Mutations in a minibinder against an Actinoplanes fasciclin domain

The starting design is a 92-residue minibinder that lays its β-sheet against a largely helical surface of a fasciclin domain-containing protein from Actinoplanes. Every structure described here, and every gain, loss or tie, is a computational estimate rather than a measurement.

Target sequence: MAVVVSTALYGCVTQRVDTRVSTASPPAEVIPKESVCDTEALAPATLTNLRLMAKKSAGTALEENFDYSMMGDVLRLTGARSEVDSMQEATIIVPSNRAFADMGPERYFDLSKNSKKSRVLLDASIIPQRLSSREIVGRHETIGHGTISGSAENGSVVVNRARIICSDIQTLNATIHIVEKMME

Starting design: GKKKVVWIEFGDDIRFLLYAKGENSKVVLMAFINKDGKEYPMFFFKTEKTLKEVVKELKENKEEILDELKGLDEEEIAKKLKKLLRKYLKSR

Here is the predicted structure of the unmutated complex.
Amino acid sequence: MAVVVSTALYGCVTQRVDTRVSTASPPAEVIPKESVCDTEALAPATLTNLRLMAKKSAGTALEENFDYSMMGDVLRLTGARSEVDSMQEATIIVPSNRAFADMGPERYFDLSKNSKKSRVLLDASIIPQRLSSREIVGRHETIGHGTISGSAENGSVVVNRARIICSDIQTLNATIHIVEKMME
Amino acid sequence: GKKKVVWIEFGDDIRFLLYAKGENSKVVLMAFINKDGKEYPMFFFKTEKTLKEVVKELKENKEEILDELKGLDEEEIAKKLKKLLRKYLKSR
Repeated sequence: MAVVVSTALYGCVTQRVDTRVSTASPPAEVIPKESVCDTEALAPATLTNLRLMAKKSAGTALEENFDYSMMGDVLRLTGARSEVDSMQEATIIVPSNRAFADMGPERYFDLSKNSKKSRVLLDASIIPQRLSSREIVGRHETIGHGTISGSAENGSVVVNRARIICSDIQTLNATIHIVEKMME
Repeated sequence: GKKKVVWIEFGDDIRFLLYAKGENSKVVLMAFINKDGKEYPMFFFKTEKTLKEVVKELKENKEEILDELKGLDEEEIAKKLKKLLRKYLKSR
């Protein structure tokens, strides 16, 4: 249940350890051979749609694929779908629907009203070259001129403190990696 | 106006979280579906309707909406529900 600090309006039931320093470049044993998705973090239908995404440009795939629909809604609200679809080669780090939900509706509302903030989030999520989950280890400049720093950690890949939970999703113009929480 | 957060139980498996910055403000709705004891977010939905109007529309159309969702899997529910919410909550 989301943390709620406000007074409930109707009879709805308002009626819920280890600091590991991430290390650059442990050997390839942490990189999945193919797209690998954590079914505990994603809706059951997510996995059935991976094949369909390969037939679409990335902006379209995110707006039309329900499993990533909250990022798709951000793209729709900013009007950025066509721009994302037209990128020649890109890597897009996409928060899961759970990550957006955990951000909370107040922060989502603020994001949806402020195209500059939505644009900053989007631009911080895109690397202008196509990178597999193995290749994203290291430092990469985003189109927003920030840095995504990837490291291998405990059998998975972490980017800016967010674990990749579904990797190497291919679209016509971009590779998508889904993270379990918003990048820091 | 004070921020308002309201949870709505919608049939056995669906919950909505409604957020508004004030009584007359636009609403953000977050939709969740329960499957096998676990809750999954489906989508955000933004509307020009106020919190009072959203609650009223959901209450008045609850049975019709739930009937439309019978027999659908969670992806189909998410798609259909979002379409139905556009119908009932879209106002301009």

The binder's fourth strand runs along the site. Its Y40 rests on target L42, A43 and P44, its P41 on target N97, R98 and A101, and its F44 on target M70, F100 and Y108. Neighbouring strands cover target P105 and F109, while the binder's second helix reaches target F66. Mutations always refer to the binder.

The first mutant is N24D+F32Y+E39D. Loop residue N24 has no stable target contact, F32 on strand three touches target A101, and the backbone of E39 hydrogen-bonds to target R98. Predicted binding is improved, and this becomes the running best. D39 keeps the backbone bond, Y32 only grazes R98, and D24 stays clear of the target. The binder shifts so that its F44 also reaches target G104 and P105. That broader nonpolar contact may help, but no single mutation can be credited.

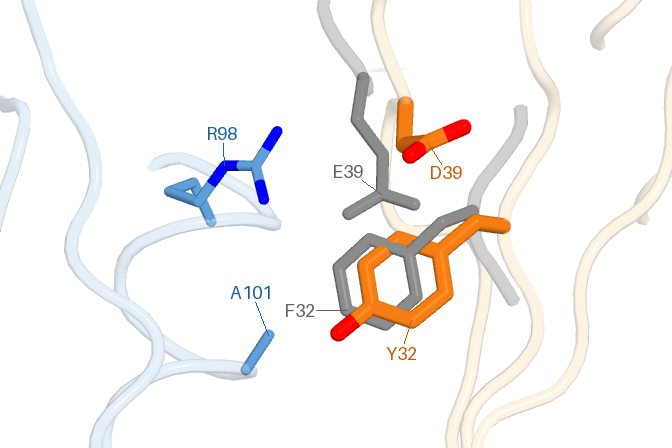
E39D and F32Y near target R98 and A101, with old side chains in gray, new ones in orange and target residues in blue. Only one of the repeated predictions is pictured each time, with dashes for its possible hydrogen bonds; the description keeps to bonds found in a majority of the models.

In I8W+E9T+K46W, the two first-strand residues start without steady target contacts, while K46 on strand four lies against target F109. The modelled interface deteriorates sharply. W46 still touches F109, but the pose moves and binder F44 loses target G104, P105 and F109. Added bulk at position 8 or 46 could be responsible.

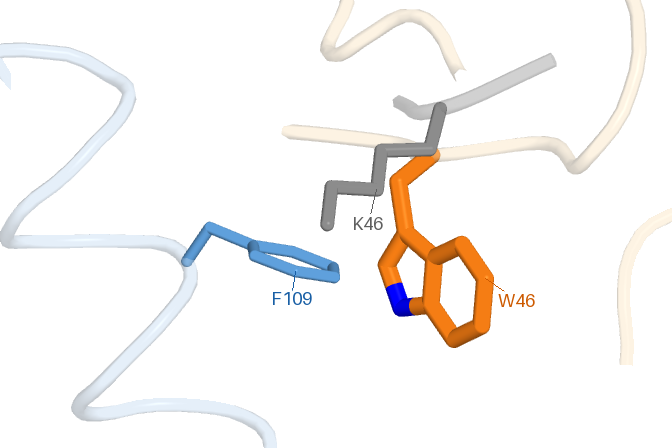
K46W beside target F109.

E75Q removes the charge from a second-helix residue that leans on target F66. Predicted binding is essentially unchanged, and the mutation is not kept. Q75 retains F66 and hydrogen-bonds to target N49 and the backbone of target E64. The charge seems dispensable, and the new bonds may merely replace bonds to water.

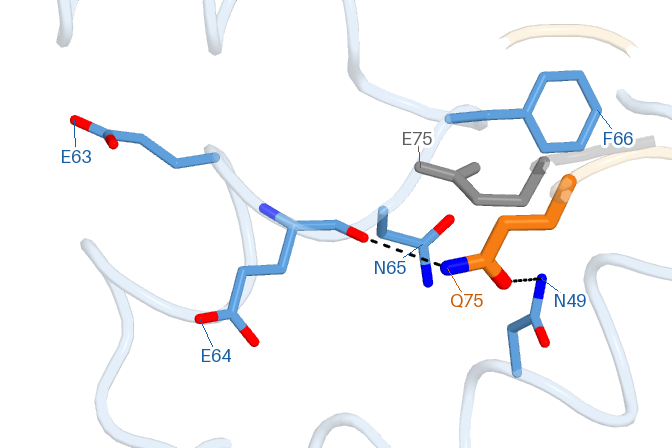
E75Q with target N49, E64, N65 and F66.

K3N+Y40E+K59D changes two lysines that lack steady target contacts, along with the tyrosine covering target L42 and A43. This mutant scores far below the running best. Binder E40 forms a salt bridge with target R98 but leaves L42 and A43, and binder F44 slips off target A101 and G104. An exposed ion pair is probably a poor substitute for the ring's packing, though the lysine changes may contribute.

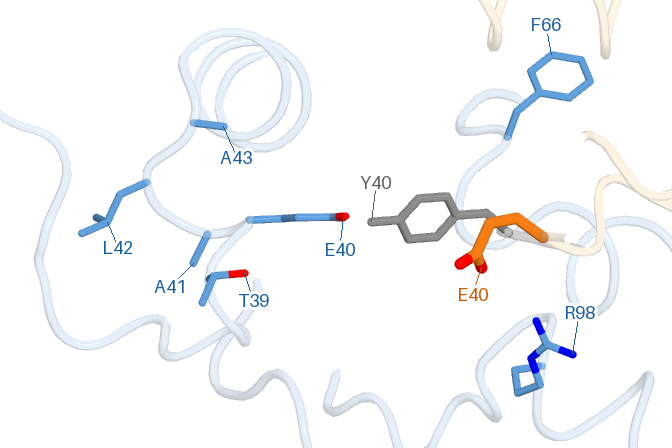
Y40E with target L42, A43 and R98.

Next comes V5N+Y19M+Y40M. V5 on strand one has no regular target partner, Y19 on strand two touches target P105, and Y40 sits on target L42 and A43. The predicted effect is strongly negative. The model cannot place the binder reliably, so new contacts cannot be read. Losing two aromatic rings might explain this, as might putting asparagine, a poor strand former, into the sheet.

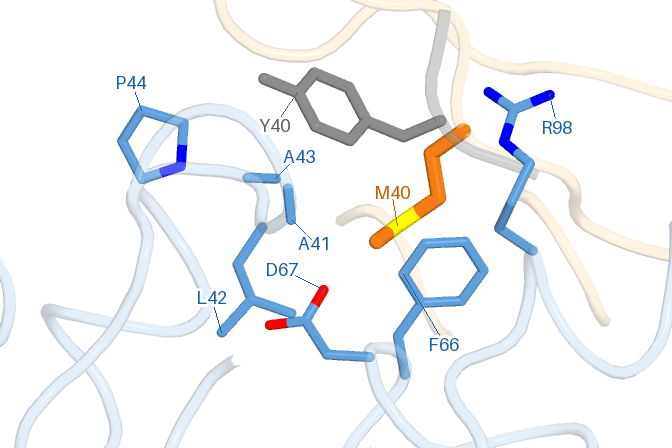
Y40M with target L42, A43 and P44.

Y40W alone enlarges the ring on target L42 and A43. Predicted binding is reduced. Tryptophan keeps both contacts, yet binder F44 loses target A101 and G104, and binder V28 loses target P105. A new salt bridge from binder K21 to target D110 does not compensate. The larger ring may disturb how the rest of the sheet sits.

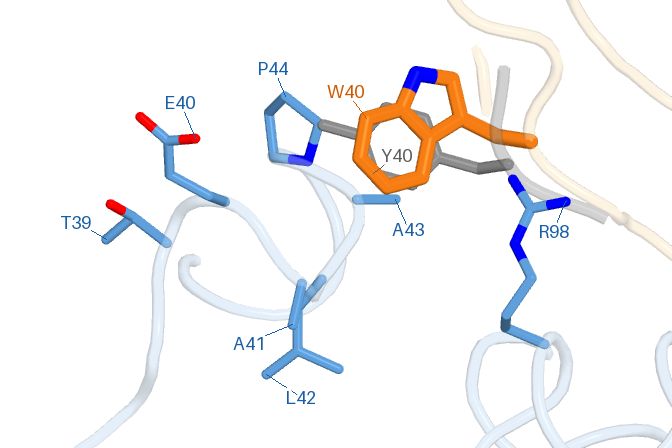
Y40W against target L42 and A43.

K46R keeps the positive charge at the position resting on target F109. By the model, this mutant is much less likely to bind. Arginine leaves F109 and only brushes target K113, while binder F44 also loses F109 as the pose shifts. Lysine's contribution may therefore lie in how its hydrocarbon stem fits against that ring.

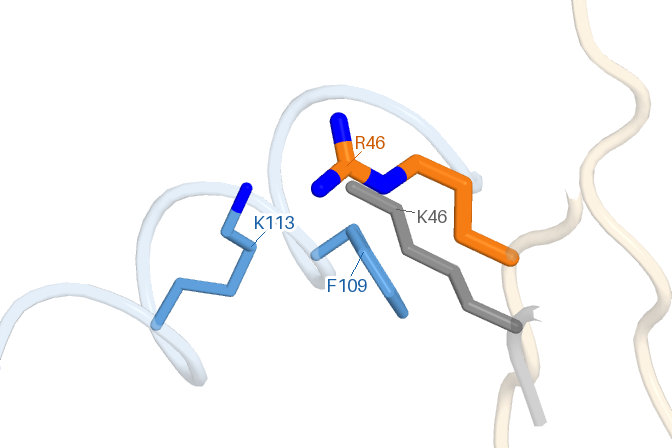
K46R with target F109 and K113.

P41N+F44Y+E74F alters three interface residues. P41 nestles against target N97, R98 and A101, with a backbone hydrogen bond to N97. F44 spans target M70, A101, G104, P105, Y108 and F109, and E74 on the second helix touches target A45 and F66. The mutant scores far below the running best, and no dependable pose emerges. Lost proline rigidity, a hydroxyl in a nonpolar patch and extra bulk on the helix are all possible causes.

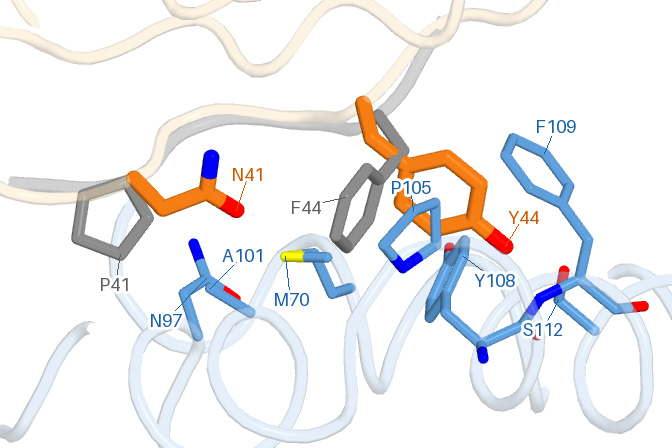
F44Y and P41N, laid onto the earlier design's pose, with target M70, N97, A101, Y108 and F109.

E9V replaces a first-strand glutamate that makes no lasting contact with the target. The predicted effect is negative. Valine makes none either, and although the pose shifts, the contacts do not explain the loss.

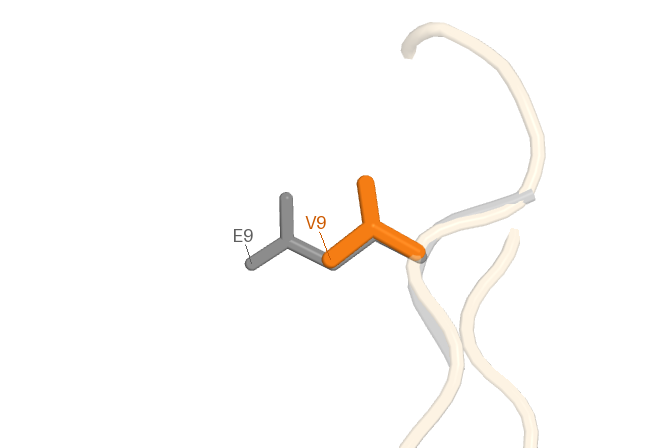
E9V, with the old binder laid onto the new pose and no target residue close enough to draw.

In K38R+Y40E+E75A, the original K38 forms a salt bridge with target E40, Y40 covers target L42 and A43, and E75 meets target F66. The modelled interface deteriorates. R38 trades the salt bridge for a hydrogen bond to that glutamate's backbone, binder E40 scarcely reaches target R98, and A75 hardly meets F66. The loss plausibly reflects thinner packing, including binder F44 leaving target G104 and P105.

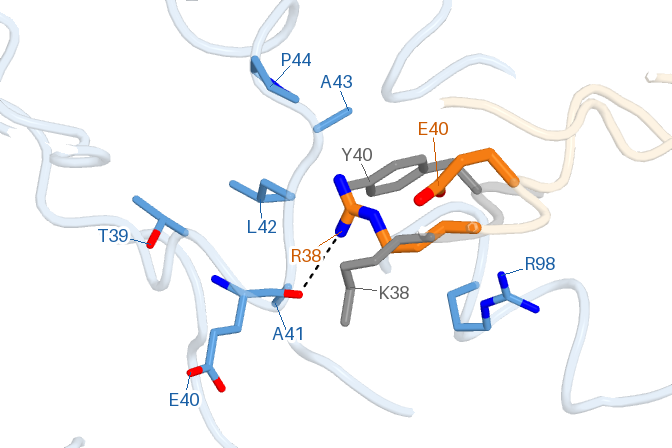
Y40E and K38R with target E40, L42, A43 and R98.

V6A shortens a first-strand side chain that has no steady target contact. The modelled interface improves, and this mutant becomes the running best. Alanine gains no stable contact, so the interface offers no explanation. An indirect effect on the binder's own packing is possible.

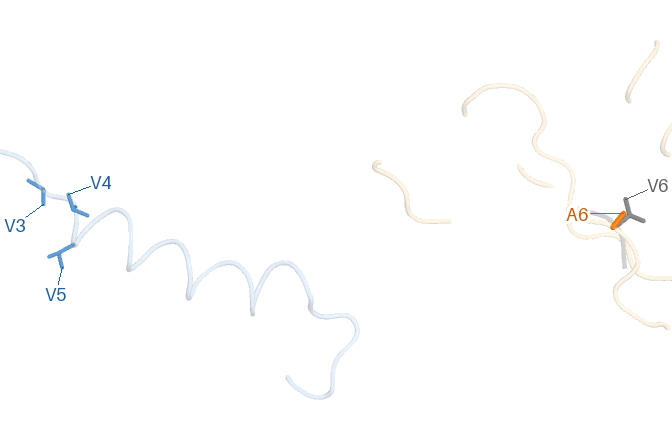
V6A with target V3, V4 and V5.

Y19H+F43Y+F44Y involves Y19 on target P105, F43 with no firm target contact, and F44 on the patch formed by target M70 and A101 to F109. Predicted binding is greatly reduced. H19 keeps P105, Y43 grazes M70, and Y44 keeps its neighbours while adding a hydrogen bond to the backbone of A101. The pose shifts, and binder E74 leaves target A45. Burying hydroxyls may cost more than that bond returns, but the three changes cannot be separated.

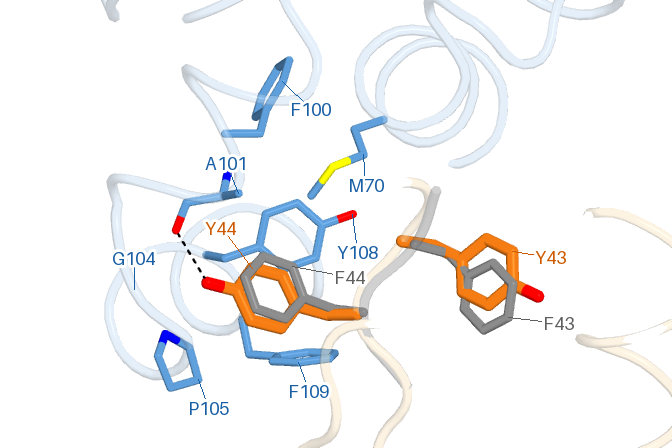
F44Y and F43Y, with the old binder laid onto the new pose, near target M70, A101, Y108 and F109.

Y40K puts a flexible, charged chain in place of the ring on target L42 and A43. The predicted effect is strongly negative. The binder adopts a different pose, with lysine off both residues and just reaching the like-charged target R98. Together with the other substitutions here, this suggests a need for a ring of about tyrosine's size.

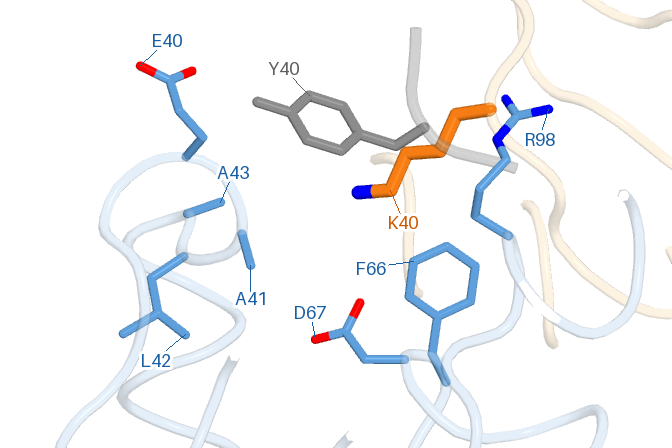
Y40K with target L42, A43 and R98.

E74D takes one methylene from the helix residue touching target A45. The mutant is far less likely to bind, by the model. In a shifted pose, aspartate contacts target F66 instead. Since the charge is the same, shorter reach or aspartate's weaker helix preference is a likely cause.

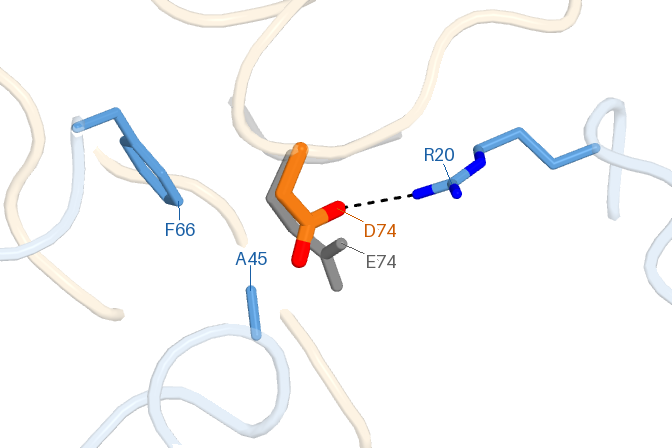
E74D, with the old binder laid onto the new pose, near target A45 and F66.

L29I+F44V+K46R combines a third-strand residue lacking steady target contact with F44 on its broad patch and K46 on target F109. The modelled interface deteriorates markedly. V44 retains only target M70 and Y108, while R46 moves to target S112 and hydrogen-bonds to its backbone. Valine looks too small for the patch, although K46R alone was already very costly.

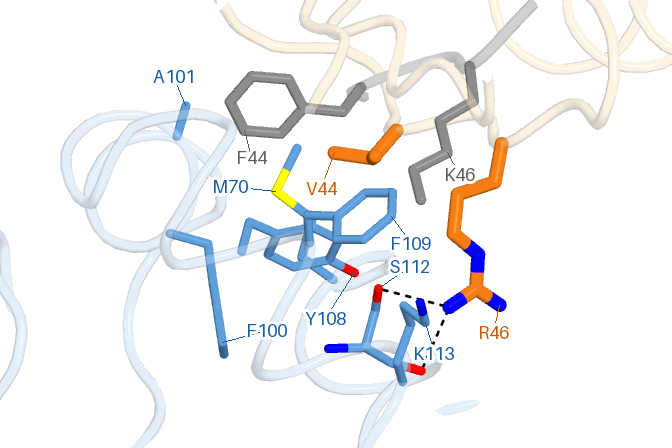
F44V and K46R with target M70, Y108, F109 and S112.

The best design overall carries V6A+N24D+F32Y+E39D. It scores far above the starting design, and its interface is predicted with confidence.

Final design: GKKKVAWIEFGDDIRFLLYAKGEDSKVVLMAYINKDGKDYPMFFFKTEKTLKEVVKELKENKEEILDELKGLDEEEIAKKLKKLLRKYLKSR

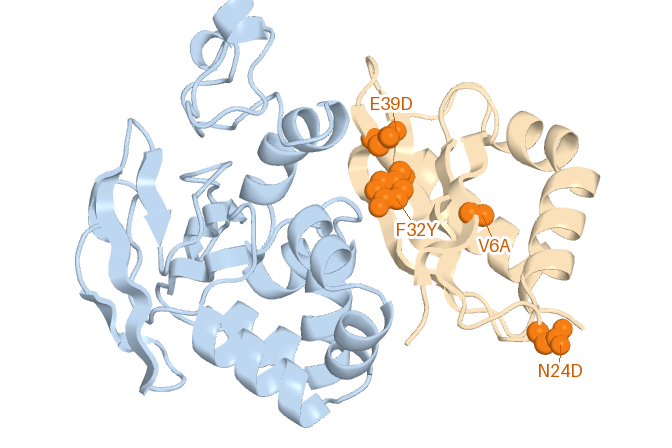
The final complex, with the target in pale blue, the binder in pale orange and side chains that differ from the start as orange spheres.

For this target, the predictions favor closely fitted packing along the binder's fourth strand. The clearest preferences, each backed by single mutations, are tyrosine at binder position 40 over target L42 and A43, lysine at 46 against target F109, and glutamate at 74 reaching target A45. Phenylalanine at 44 makes the broadest contact, with proline at 41 against target N97, R98 and A101 and tyrosine at 19 on target P105. These three were only changed in combination, so the case for each is less direct. Position 75, on target F66, accepts glutamate or glutamine.

The predictions weigh against charge or extra bulk at binder position 40, arginine at 46, aspartate at 74, and giving up nonpolar contact for a new hydrogen bond or salt bridge. Residues without target contacts also deserve care, as the model prefers alanine to valine at 6 and glutamate to valine at 9.